Mutating a nanobody against an archaeal PqqD family protein

The target was a PqqD family protein from Candidatus Aenigmatarchaeota archaeon.

Target sequence: MNMEIDFEKKPVKSKRLKIISNIGSYFATFDGSRVWEIDPAVNYVLTLCDGNRRIEDIAQEIARVIEANVDDVKATLANMLVELEKNGFIEYSS

Starting nanobody, numbered sequentially along the chain: QVQLVESGGGLVQVGGSLRLSCVVSGSVFALFSVGWYRQAPGKRREMVADINSGGSTKYAGSVKGRFTISRDNAKKTSYLQMNNVKPEDTGVYYCRLFGLSSYWGQGTQVTVSS

Computed backbone of the complex, before any changes:
């Protein structure tokens, strides 16, 4: 199966996910038993995953904010979102 | 189409210094952590240092105080400043972009001689 992402889908951060910030670092956990250290850029993407923005909208916002090429942002974002969903950090609303 | 090209490797005397560079193309560099890893012959590839998208750094215990990782997002480049090098620093040094996905360079050889 091709793992290409549908940019019209709307990702939402899991309500079970807890993110703790600590000087220059972010940590994600569901119940404290397992903890992931996540990059500040990944945390930023998660704040945009509100169930109301399409992946396309998220990519355009990031490209505008960091003054980057939107197609490059879309490629990077697609890879991040696949991994975020695999770890249960995001879901997609219909 | 993401490419990472390491440079700056070579021969260096024990106690000397070397600066490695990793130039990245084909990605939004600012959204990634950057890591430097090394592999000596017959050994496993090991983490040396990393720097996240916000600039926070981590070092392997064996290099802390001697090596410094940095990044220049405008140049899409990471640097590894290697000071006071030791024979055990000999190996191929790889740069890695990572976050929830990762990309590797081809490596640059560092050889520490007496």

All structures and mutational effects described here were computed, and none was measured experimentally.

The first mutant, S53V in the binder's CDR2, scored below the starting design, which remained the baseline. Serine had hydrogen-bonded to target D39 through both its backbone and its side chain, and also to the backbone of target A41. With valine, the binder could not be placed reliably on the target. Valine has no hydroxyl and branches close to the main chain, so it probably removed a polar anchor while crowding the backbone interaction beside it.

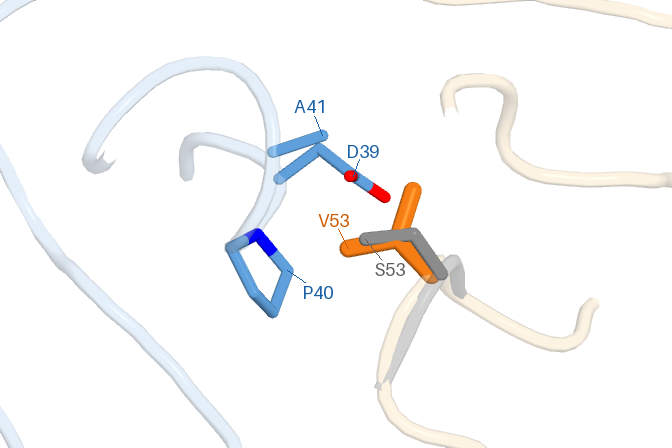
S53V laid onto the earlier design's pose near target D39, P40 and A41, with the old side chain in gray, the new one in orange and target residues in blue. Here and below, any dashes link polar atoms that lie close in one sampled model; the description keeps to bonds found in a majority of the models.

Y103Q, in CDR3, left predicted affinity essentially unchanged and was not kept. The tyrosine had only grazed target N79, and the glutamine made no consistent contact with the target. Exchanging an aromatic ring for a flexible amide is a substantial chemical change, so the flat result suggested that this position contributed little to the interface.

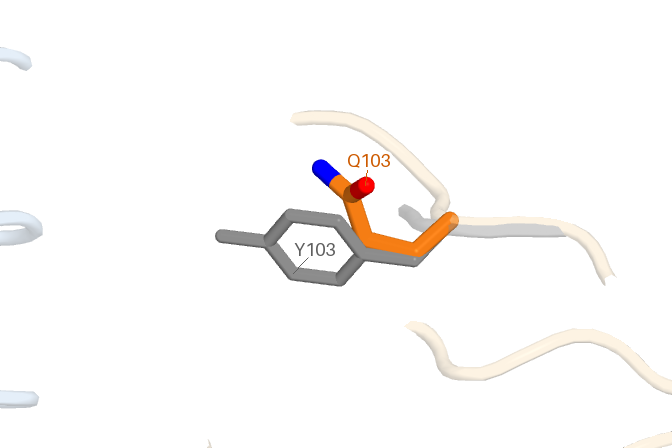
Y103Q, with the old binder laid onto the new pose and no target residue close enough to be drawn.

With S33K in CDR1, the modelled interface deteriorated, and the baseline stayed as it was. Binder S33 had formed a hydrogen bond to target D39, whereas the lysine mutant had no dependable binding mode. A positive charge near the target's acidic E37 and D39 might seem attractive, but a salt bridge needs the right distance as well as the right sign. Lysine was probably too long for a place where a short hydroxyl already reached its partner.

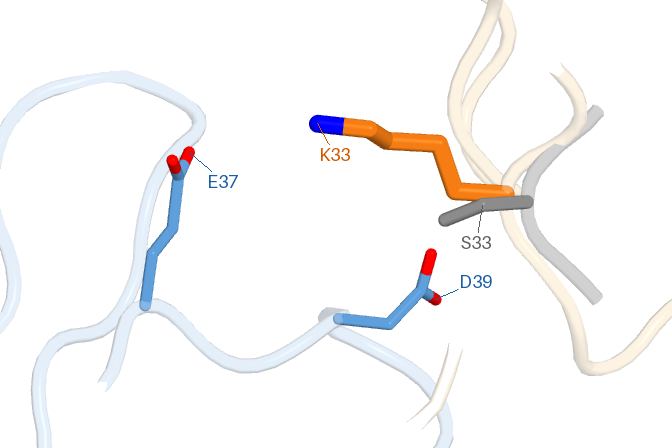
S33K beside target E37 and D39.

V28H, also in CDR1, was predicted to destabilize the complex and was discarded. The valine had rested against target D72 and V73, and with histidine the model no longer settled on a trustworthy arrangement. An imidazole ring is larger, flatter and more polar than valine's compact side chain. Any of these differences could have disturbed the contact or the loop that presented it.

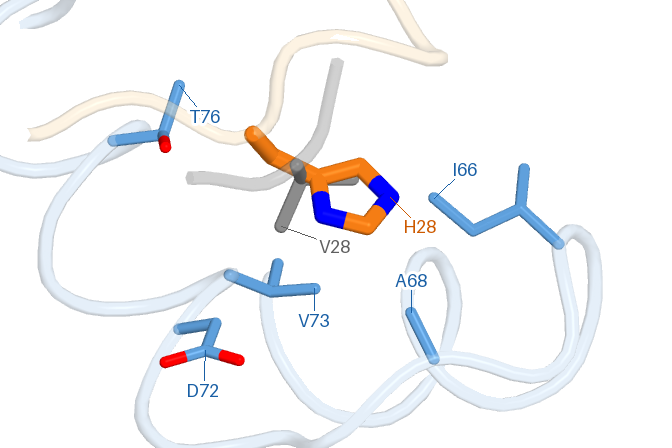
V28H with target I66, A68, D72, V73 and T76.

Predicted affinity increased with S102D in CDR3, and this mutant became the baseline. Neither the serine nor the aspartate made a lasting contact with the target, so the contacts did not explain the gain. An influence on the conformation of CDR3 was possible, but there was no direct evidence for it.

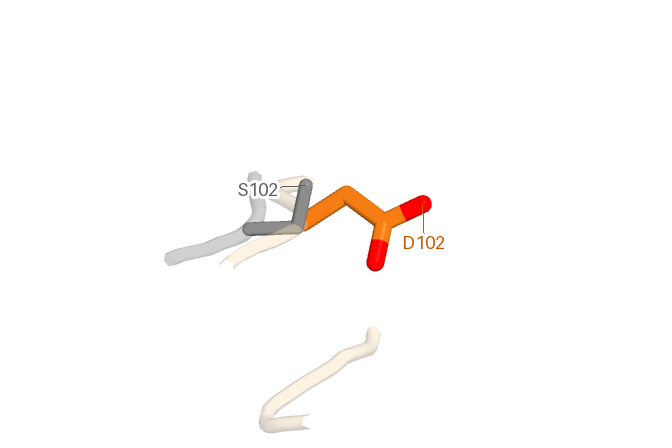
S102D, with no target residue close enough to be drawn.

On the S102D background, V28L scored far below the baseline and was dropped. Binder V28 had been lying against target D72, V73 and T76, while the leucine mutant could not be positioned with any certainty. Leucine preserves hydrophobicity, so polarity alone was unlikely to be the trouble at this position. Like histidine, it is larger than valine and branches farther from the backbone, which pointed toward size and shape.

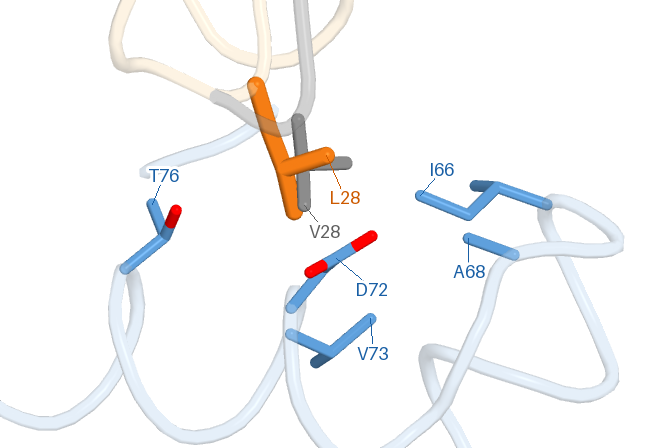
V28L on the S102D background, with target I66, A68, D72, V73 and T76.

G54Y in CDR2 decreased predicted affinity, leaving the baseline in place. Glycine had only brushed target P40, whereas tyrosine packed against it. Aromatic rings often pair well with proline, yet the added contact did not pay off here. Glycine can adopt backbone angles that are costly for other residues, and replacing it may have strained the turn next to the hydrogen-bonding S53 of the binder.

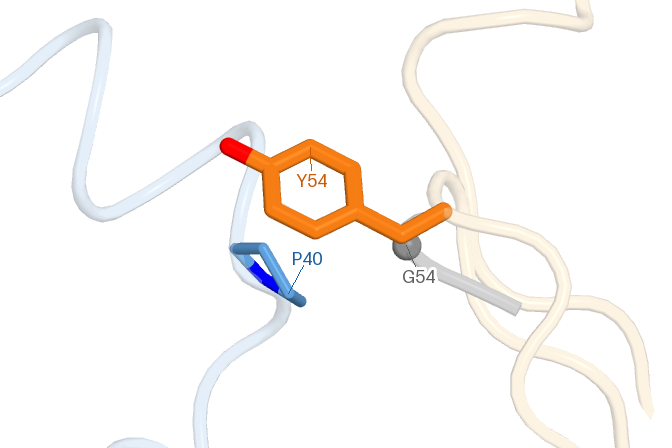
G54Y next to target P40.

The modelled interface deteriorated sharply with N52S, another CDR2 mutation, which was rejected. Asparagine had hydrogen-bonded to the backbone of target G24 and leaned against target P40. The serine mutant yielded no reliable placement. Serine is also polar, but it is shorter and lacks the amide, so it probably could not fill the same space or offer the same hydrogen-bonding geometry.

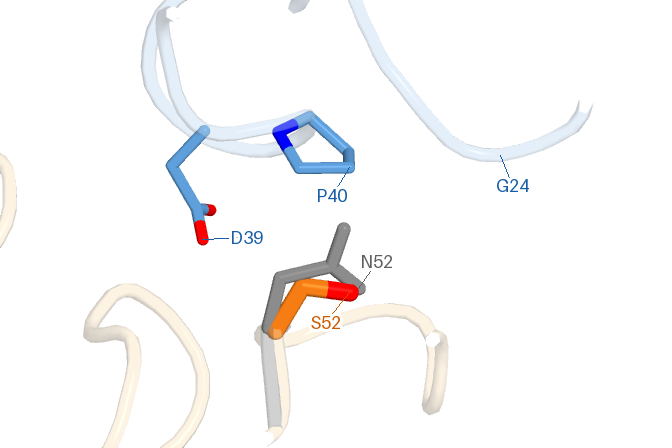
N52S laid onto the earlier design's pose, with target G24, D39 and P40.

L31Y in CDR1 was predicted to stabilize the complex and joined S102D in the baseline. Leucine had contacted target A41, I62, I66 and T76. Tyrosine kept T76 and reached M80, and the binder shifted on the target. Binder V28 left target D72 and V73 for N79, and binder F32 lost its contact with T76. Elsewhere, binder K58 gained a hydrogen bond to target S25, and binder F98 came to rest against target E37. A broad ring plausibly suited the helical surface around T76 and M80, although the benefit may have come from the whole rearrangement.

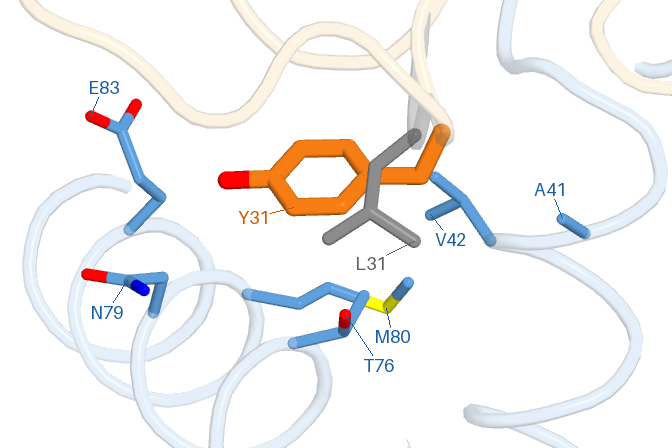
L31Y, with the old binder laid onto the new pose, near target A41, V42, T76, N79, M80 and E83.

V28L, now made on L31Y+S102D, scored below the baseline and was not adopted. In the shifted pose, valine touched target T76 and N79, while leucine touched N79 and M80. Binder S27 gained a hydrogen bond to N79 and binder F32 gained contact with target V42, but binder L100 lost its own contact with V42. The longer side chain seemed to redistribute the packing, and the new contacts evidently did not make up for what was disturbed.

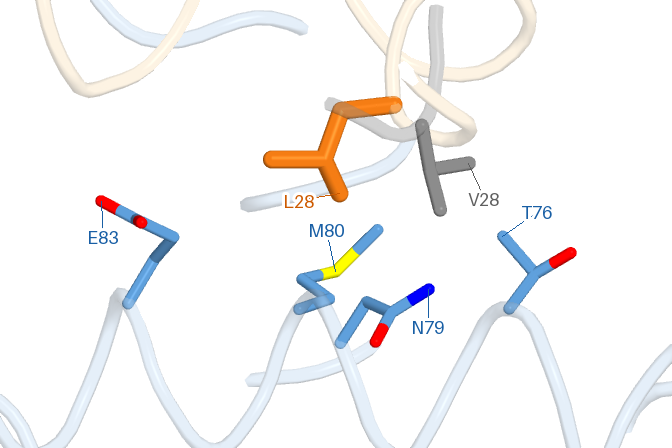
V28L on the L31Y+S102D background, with target T76, N79, M80 and E83.

Predicted affinity fell with S101T in CDR3, so serine was retained. The serine had hydrogen-bonded to target E83, but the threonine lay against target D72 and V73 in a shifted pose. The hydrogen bond from binder K58 to target S25 disappeared, as did the main-chain bond between binder G99 and target E37. Threonine still carries a hydroxyl, so its extra methyl group was the likely cause, perhaps through crowding or a change in the loop's preferred shape.

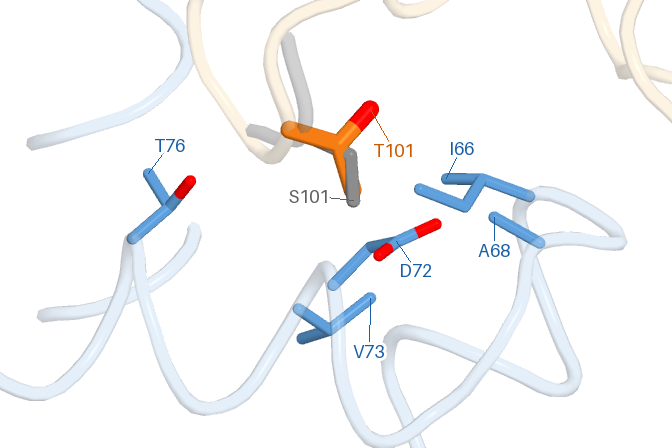
S101T, with the old binder laid onto the new pose, near target I66, A68, D72, V73 and T76.

G99S, also in CDR3, was predicted to destabilize the complex severely and was set aside. Glycine had made backbone-to-backbone hydrogen bonds with target E37 and D39, and with serine no credible binding arrangement emerged. Such bonds require the main chains to approach closely. Even a small side chain may have blocked that approach or disfavored the backbone angles it required.

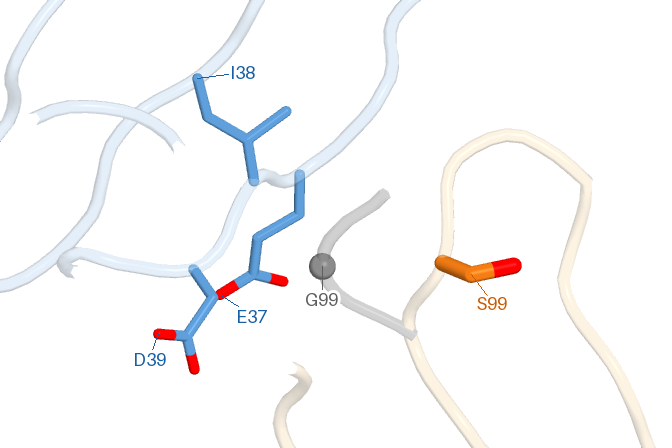
G99S laid onto the earlier design's pose, with target E37, I38 and D39.

Made on L31Y+S102D, N52S scored far below the baseline, and asparagine stayed. Binder N52 now only packed against target P40, yet the serine mutant again could not be placed reliably. The earlier hydrogen bond to target G24 therefore could not have been the whole explanation. Asparagine's fit against P40, or its support of the CDR2 conformation, would account for both results.

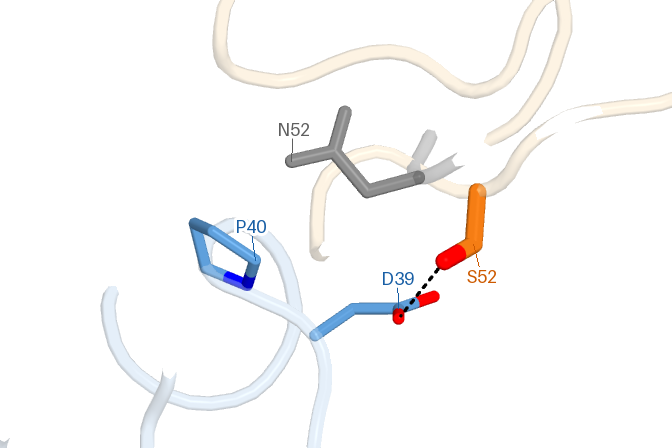
N52S on the L31Y+S102D background, with target D39 and P40.

The modelled interface improved greatly with F32N in CDR1, making L31Y+F32N+S102D the baseline. Both phenylalanine and asparagine made only glancing contact with target D39, so the changes lay elsewhere. Binder S27 gained a hydrogen bond to target N79, and binder Y31 gained one to target E83. Meanwhile, the binder lost the contact of V28 with target N79, the bond from K58 to target S25 and the main-chain bond from G99 to target E37. Replacing a bulky ring that had little contact with the target may have let CDR1 settle better against the helix, with the tyrosine hydroxyl directed toward E83.

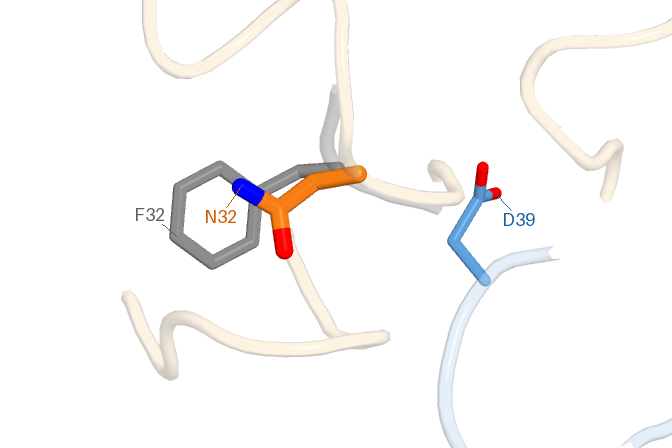
F32N near target D39.

On this new baseline, V28L decreased predicted affinity sharply and was discarded. Valine had only skimmed target E83, and leucine made similarly faint contact with N79 and E83. However, binder Y31 and S101 both lost their hydrogen bonds to E83, and binder L100 lost contact with target F89. Valine thus seemed to matter even when it made almost no contact itself. Its compact shape may have allowed neighboring residues to sit properly, consistent with the losses from the larger side chains in earlier backgrounds.

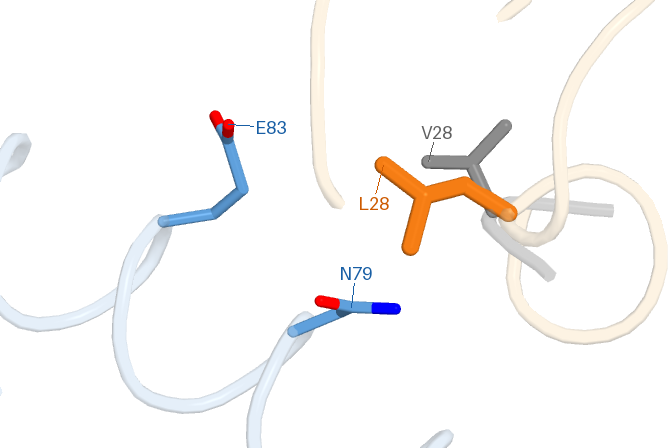
V28L on the L31Y+F32N+S102D background, with target N79 and E83.

L100F in CDR3 caused a large deterioration of the modelled interface and was not carried forward. Leucine had nestled among target V42, M80, E83, L84 and F89, whereas phenylalanine reached only V42, M80 and E83. Binder Y31 gained contact with target A41, but both it and binder S101 lost their hydrogen bonds to E83. The main-chain bond between binder G99 and target D39 also broke, and binder D50 came close to the like-charged target E37. The rigid ring probably could not seat as deeply as leucine, disturbing the polar contacts around it.

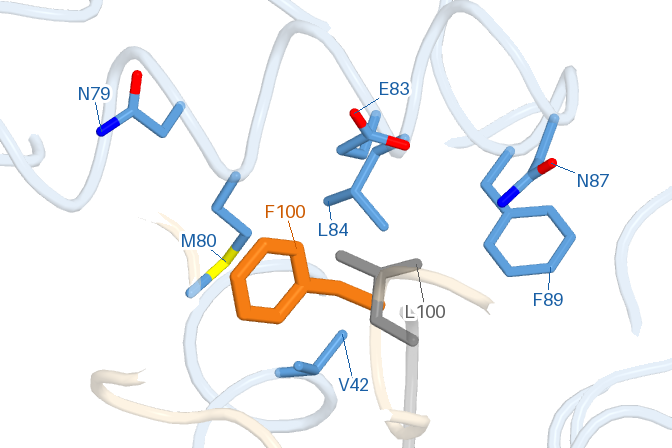
L100F among target V42, N79, M80, E83, L84, N87 and F89.

The best design overall was L31Y+F32N+S102D, which scored far above the starting nanobody and had a confidently predicted interface.

Final sequence: QVQLVESGGGLVQVGGSLRLSCVVSGSVFAYNSVGWYRQAPGKRREMVADINSGGSTKYAGSVKGRFTISRDNAKKTSYLQMNNVKPEDTGVYYCRLFGLSDYWGQGTQVTVSS

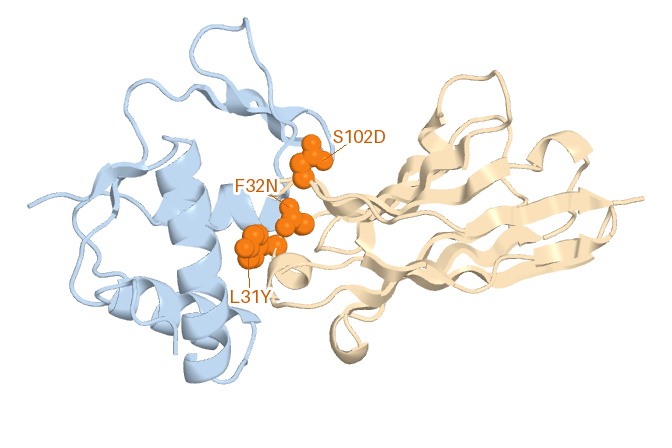
The whole final complex, with the target in pale blue, the binder in pale orange and the side chains that differ from the start as orange spheres.

Taken together, the predictions favored a binder that met the target's E37 to P40 stretch with small, closely fitted residues. Binder S33 and S53 hydrogen-bonded to D39, G99 paired with its backbone, and N52 rested on P40. Binder K58 formed a salt bridge with E37 and F98 lay against it, although neither was tested by mutation. On the neighboring helical surface, the models favored leucine at binder position 100 for the hydrophobic patch of V42, M80, L84 and F89, and tyrosine at 31 to cover V42, T76 and M80 while bonding to E83. Binder S101 also bonded to E83, and the untested S27 to N79.

Away from these direct contacts, the predictions favored compact valine at binder position 28, glycine at 54, asparagine over phenylalanine at 32 and, for reasons the contacts did not reveal, aspartate at 102. They disfavored added bulk at 28, 33, 53, 54, 99, 100 and 101, a shorter side chain at 52, and changes that cost the hydrogen bonds to target D39 or E83.